Interviewer: This site on a DUF1433 domain-containing protein from the Bacillus cereus group mixes small polar side chains with charged and aromatic ones, largely on strands. How does a binder grip so mixed a surface?

The target is: MTIIIIFFIGWCKNENNKEEEIINKAKEETIQYFKKTEGIDVTITDHEFGPKDFQTISISGYVTNDKTKEFTASVQYANNYHIGSISTTKNLELKN

The starting design, an 88-residue minibinder, is: EEFYMKADPEEAEPLNKLAEFVKENKLDGIVLEEISDGRYILNLTDADADFEDVKELVEDAFSESGNDELKKFLLWFLRVFYKLAKKK

A model of the two together, with the target as the first chain:
């Protein structure tokens, strides 16, 4: 009985660690994209996993010095964390 | 309310199909328009609609379609913009 319970707890922890790793890597990739490509510092506010078969997570945030400039990046975590698209409020123009 | 989107060129074909679908089905309150290669404007013209309202509209538009993949992509795509608009 106890051995089964311990094994189940370990399995649940492993699954949560995988999701947390995806979230953290997607957040870091998003921050690096804005810094390297647009020259902008951003603050992350939220994430949301898409349908499982899309293997995509949305990373939302704002420009660190201007909370009115908001974005959501769609990050393909099964494709080397490639950012497939970025959606923004009208006042945040992506130049590159 | 208007939003911008930039997408990779290799993802442009699915987005162009969605823009065409939105236009052909006249989804009230949603206007999606390509302004240049890989760059789009999305306009949410119904200030009172939340995501559940638009989800119902999309479900109705696809009610006789066999294209579940396009429907899921459109719903996921619109979810992003409704979060930006701070609508539930």
């Amino acid at each position: 009985m106890t051995i089964i319970i311990i094994f189940f707890i370990g399995w649940c922890k492993n699954e949560n660690n995988k999701e947390e790793e995806i979230i953290n890597k997607a957040k870091e990739e998003t921050i690096q994209y804005f810094k390297k490509t647009e020259g902008i510092d951003v603050t992350i506010t939220d994430h949301e996993f898409g349908p499982k078969d899309f293997q995509t997570i949305s990373i939302s945030g704002y420009v660190t010095n201007d909370k009115t400039k908001e974005f959501t990046a769609s990050v393909q975590y099964a494709n080397n964390y490639h950012i497939g698209s970025i959606s923004t409020t009208k006042n945040l123009e992506l130049k590159n | 309310e208007e939003f911008y989107m930039k997408a990779d060129p290799e993802e442009a074909e699915p987005l162009n199909k969605l823009a065409e679908f939105v236009k052909e089905n006249k989804l009230d309150g949603i206007v999606l328009e390509e302004i240049s290669d890989g760059r789009y404007i999305l306009n949410l013209t119904d200030a009172d609609a939340d995501f559940e309202d638009v989800k119902e509209l999309v479900e109705d538009a696809f009610s006789e379609s066999g294209n579940d993949e396009l429907k899921k992509f459109l719903l996921w795509f619109l979810r992003v913009f409704y979060k930006l608009a701070k609508k539930k």

Designer: All structures and outcomes here are computed; nothing is measured. The binder's first strand pairs with the target's, making backbone hydrogen bonds to target G84, I86 and T88. Its third helix lies across the neighboring surface, setting aromatic side chains near target F54 and basic ones against target D46, E48 and D53.

Interviewer: The opening round makes the substitution M5->I. What happens?

Designer: Predicted binding is stronger, and this becomes the working design. In the binder's first strand, methionine rests on target S85 and S87, whereas isoleucine only grazes target I86 and S87. Closer contact there is not the explanation. Beta-branched residues favor strands, so isoleucine may steady the pairing.

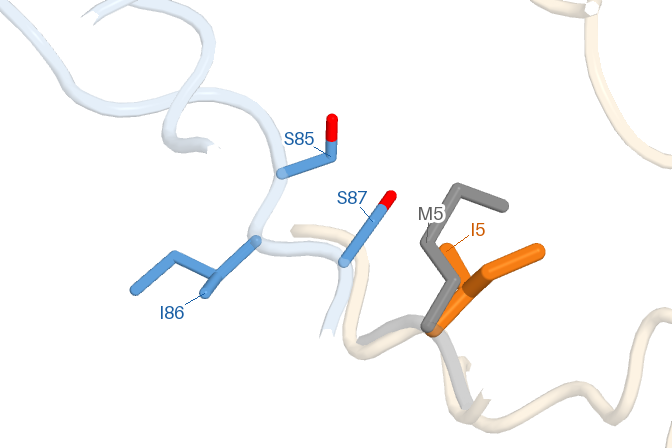
M5->I beside target S85, I86 and S87, with the old side chain gray, the new one orange and target residues blue. Here and below, any dashes link polar atoms that lie close in one sampled model; the description keeps to bonds found in a majority of the models.

Interviewer: What about Y4->A together with F81->P?

Designer: The pair underperforms in silico and is dropped. Alanine keeps the backbone bond to target T88 but lacks the tyrosine's packing against target K90 and E93. In the third helix, proline hardly reaches target S87, where phenylalanine sits, and may distort the helix. Either could be responsible.

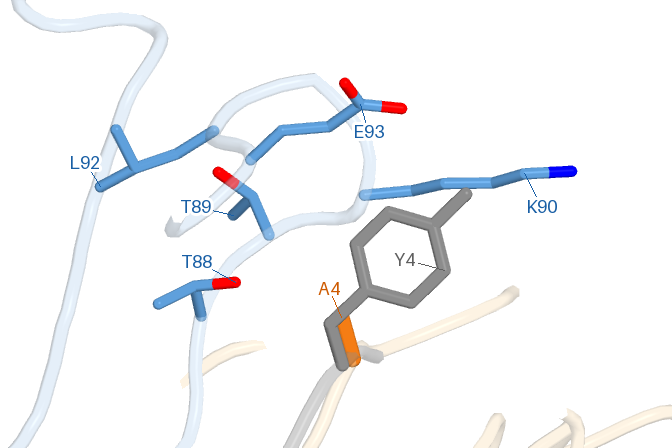
Y4->A with target T88, K90 and E93.

Interviewer: And R79->V, in that third helix?

Designer: It is predicted to bind far more weakly, so arginine stays. Valine is short and uncharged and cannot replace the salt bridge to target E48. Binder L84 and K86 also lose hold of target E70, which suggests that the arginine helps seat the end of the helix.

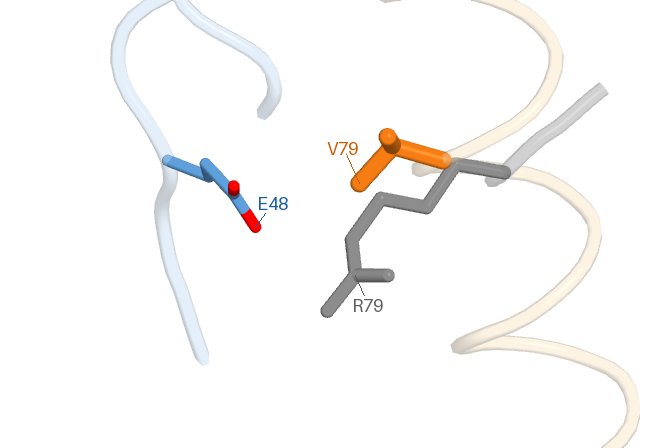
R79->V beside target E48.

Interviewer: One turn along, how does K83->G fare?

Designer: It is predicted to be harmless, but brings no gain and is not kept. Glycine gives up the lysine's salt bridge to target E48, and the bridge from binder K72 to target D53 goes too. Binder R79 remains available to E48, which may make this lysine dispensable.

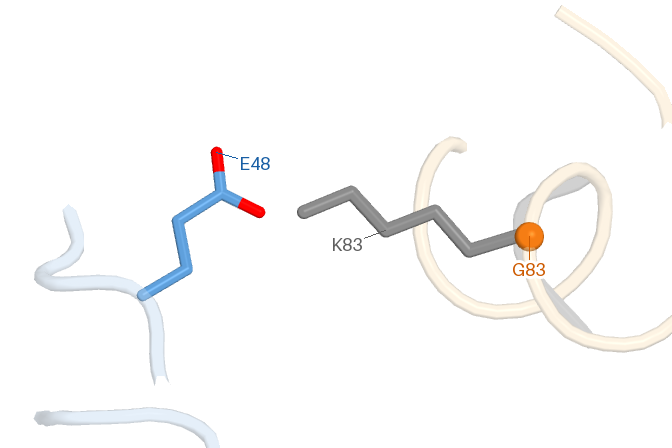
K83->G beside target E48.

Interviewer: What does the charge reversal E2->R do?

Designer: Predicted binding is about the same, and the working design stands. At the start of the binder's strand, a salt bridge to target K90 gives way to packing against it, despite the like charges. An exposed ion pair competes with water, so this one may be worth little.

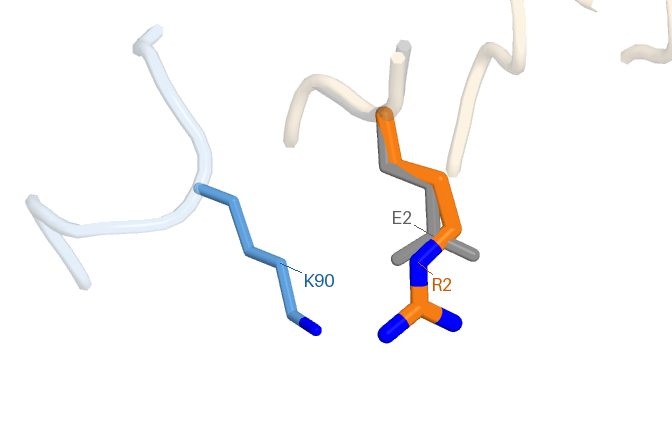
E2->R next to target K90.

Interviewer: Next is P14->R, in the first helix.

Designer: This one outperforms in silico and is carried forward. Neither residue has a lasting contact with the target. Elsewhere, binder E69 and K72 settle against target F54 and P51, while binder K6 and R39 let go of target L94. Removing a proline may relax the helix, but the contacts give no clear reason.

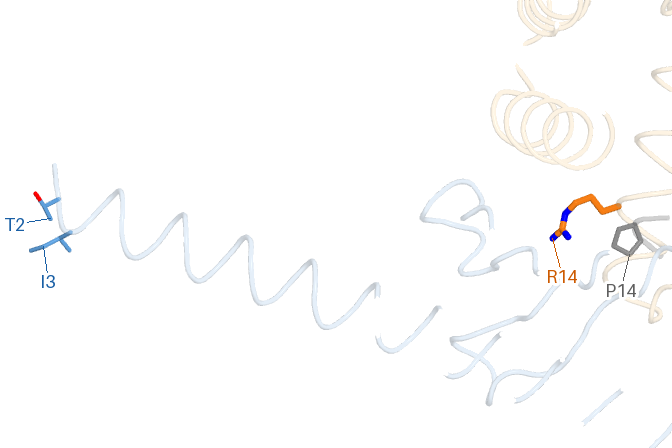
P14->R with target T2 and I3.

Interviewer: And K88->Q, at the binder's tail?

Designer: The prediction hardly moves, so lysine is retained. It only brushes target T68 and E70, and glutamine makes no consistent contact, so there seems little to lose.

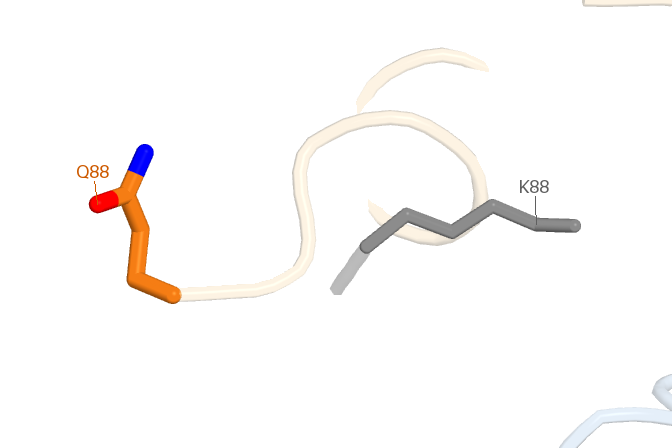
K88->Q, with the old binder overlaid on the new pose and no target residue near enough to draw.

Interviewer: How about Y4->K with R79->Y?

Designer: Predicted binding is weaker, and both are discarded. The new lysine keeps the strand pairing and adds a hydrogen bond to the backbone of target K90 and a salt bridge to target E93. Tyrosine at binder position 79 still touches target E48, but with a hydrogen bond replacing the salt bridge. Losing that charge would fit the valine result, though this round cannot separate the substitutions.

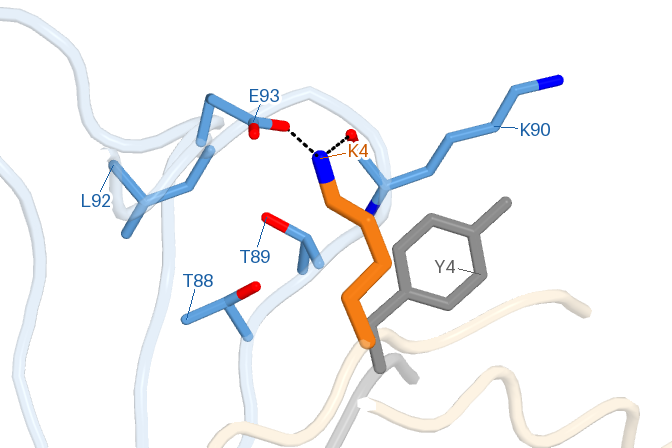
Y4->K with target T88, K90 and E93.

Interviewer: What comes of K72->A plus K88->R?

Designer: Together they are predicted to be harmless, with no advantage, and neither is adopted. In the third helix, alanine rests on target P51 as lysine does. The tail arginine gains a salt bridge to target E70 and a hydrogen bond to the backbone of target T68, perhaps too exposed to count for much.

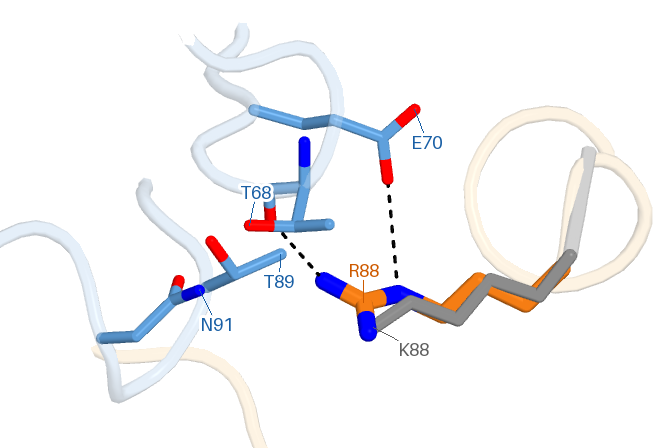
K88->R near target T68 and E70.

Interviewer: And F3->Q with D8->T?

Designer: That design is predicted to bind much more weakly and is set aside. Binder position 3 trades aromatic packing on target T89 for a hydrogen bond to target S87. In the loop after the strand, threonine still touches target G84 but loses the aspartate's backbone bond to it. The pairing may loosen at both ends, though the blame cannot be divided.

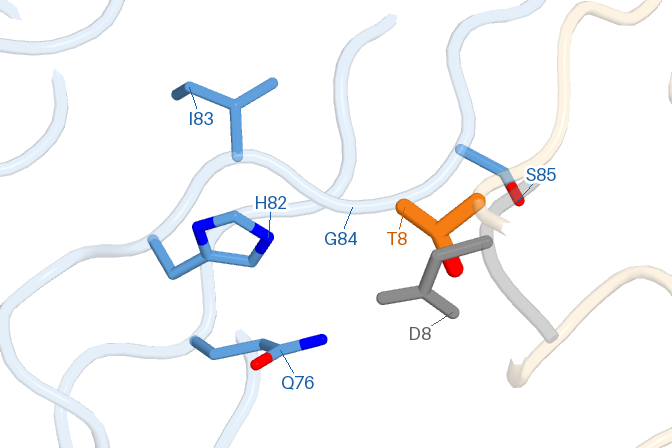
D8->T with target H82, G84 and S85.

Interviewer: What happens with W76->M, in the third helix?

Designer: It performs about equally in silico, and tryptophan stays. The ring spreads over target E48 through P51, plus T56 and S58, and hydrogen-bonds to the E48 backbone. Methionine merely skims target F54, T56 and S74. Binder K6 gains bonds to target Y33 and E38, which might compensate, but the contacts don't really explain such tolerance.

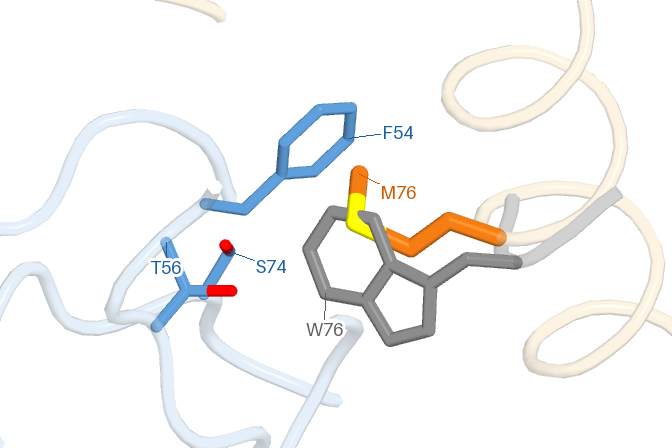
W76->M near target F54, T56 and S74, with the old binder overlaid on the new pose.

Interviewer: Back in the first helix, what about E11->T?

Designer: It is predicted to be harmful and is not kept. Glutamate lies against target G84 and hydrogen-bonds to target S85. Threonine bonds to the G84 backbone instead, perhaps lacking the reach to do the same job.

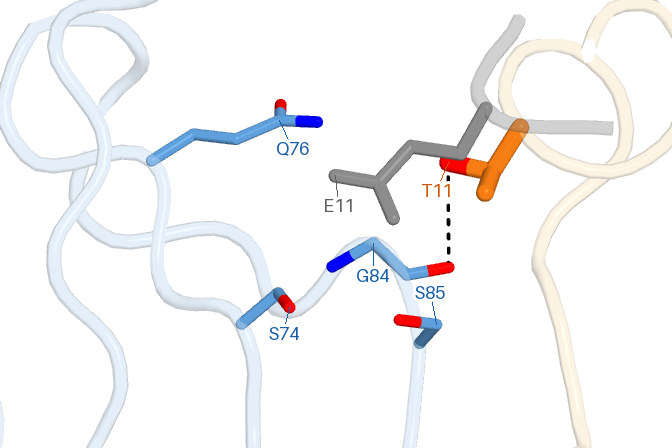
E11->T beside target G84 and S85.

Interviewer: And K72->A alone?

Designer: Predicted binding is essentially unchanged, as is the working design. Both side chains touch target P51, so the lysine's length and charge appear unnecessary. This also suggests that K88->R was not masking a loss earlier.

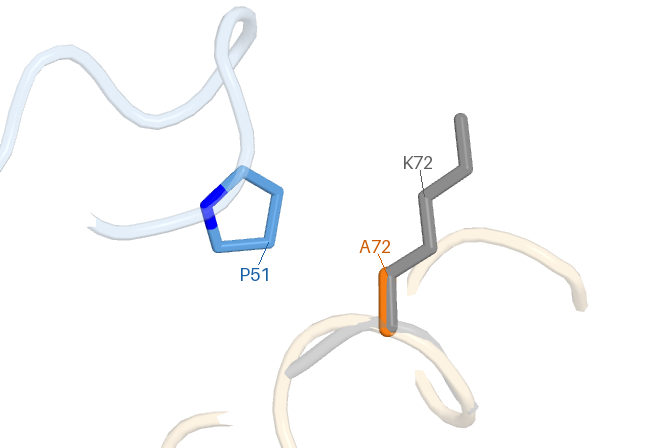
K72->A against target P51.

Interviewer: How does E11->H compare?

Designer: It underperforms in silico, so glutamate remains. Histidine leans on target Q76 and G84 but makes no hydrogen bond to target S85. Threonine misses that bond too, so a flexible, acidic acceptor probably suits this spot.

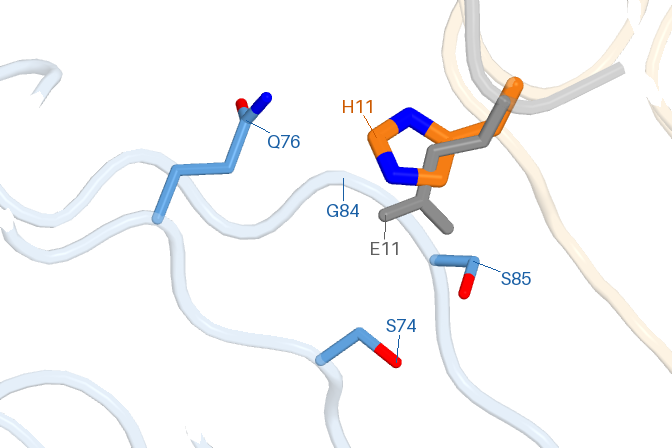
E11->H with target Q76, G84 and S85.

Interviewer: What about Y4->N with A47->P?

Designer: The pair is predicted to bind more tightly and becomes the working design. Binder N4 keeps the backbone pairing with target T88. In place of tyrosine's packing on target K90, it adds hydrogen bonds to T88 and the backbone of target T89, K90 and L92. A small amide can both donate and accept, which suits the turn ending that strand. Binder position 47 is in a loop and makes no steady target contact either way, but proline could stiffen it, so asparagine cannot take sole credit.

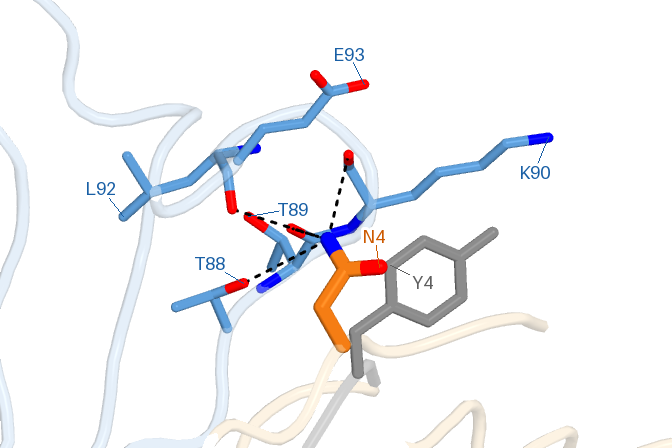
Y4->N among target T88, T89, K90 and L92.

Interviewer: And K88->Q on this background?

Designer: Again it is predicted to be harmless, with no benefit, and lysine is kept. Neither side chain holds on to the target here.

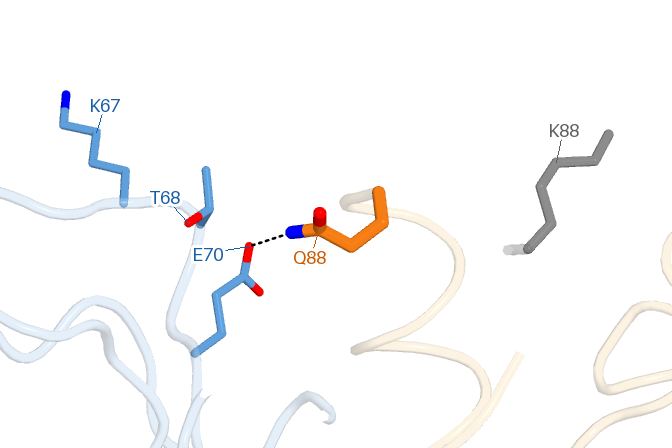
K88->Q near target K67, T68 and E70, with the old binder overlaid on the new pose.

Interviewer: Which design comes out best overall?

Designer: The one carrying M5->I, P14->R, Y4->N and A47->P. Its predicted binding is far stronger than the starting design's, and its interface is modelled with confidence.

Its sequence is: EEFNIKADPEEAERLNKLAEFVKENKLDGIVLEEISDGRYILNLTDPDADFEDVKELVEDAFSESGNDELKKFLLWFLRVFYKLAKKK

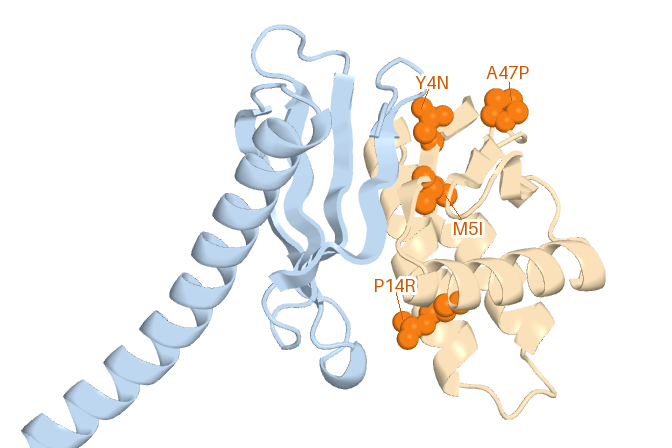
The final complex, with the target pale blue, the binder pale orange and side chains that differ from the start as orange spheres.

Interviewer: So what does this target want from a binder?

Designer: The predictions favor an intact strand pairing, with binder positions 4, 6 and 8 bonding to the backbone of target T88, I86 and G84. They prefer isoleucine to methionine at binder position 5, glutamate at 11 near target G84 and S85, and arginine at 79 against target E48. Asparagine at 4 looks well suited to the target's turn, though it appears only alongside proline at 47. Arginine is preferred to proline at 14, probably for indirect reasons.

Binder F73, W76, V80, F81 and L84 provide the helix's nonpolar packing, although methionine is tolerated at 76. The charges at binder positions 2, 72, 83 and 88 each seem negotiable. The predictions argue against losing the charge at 79, putting threonine or histidine at 11, and combining Y4->A with F81->P or F3->Q with D8->T.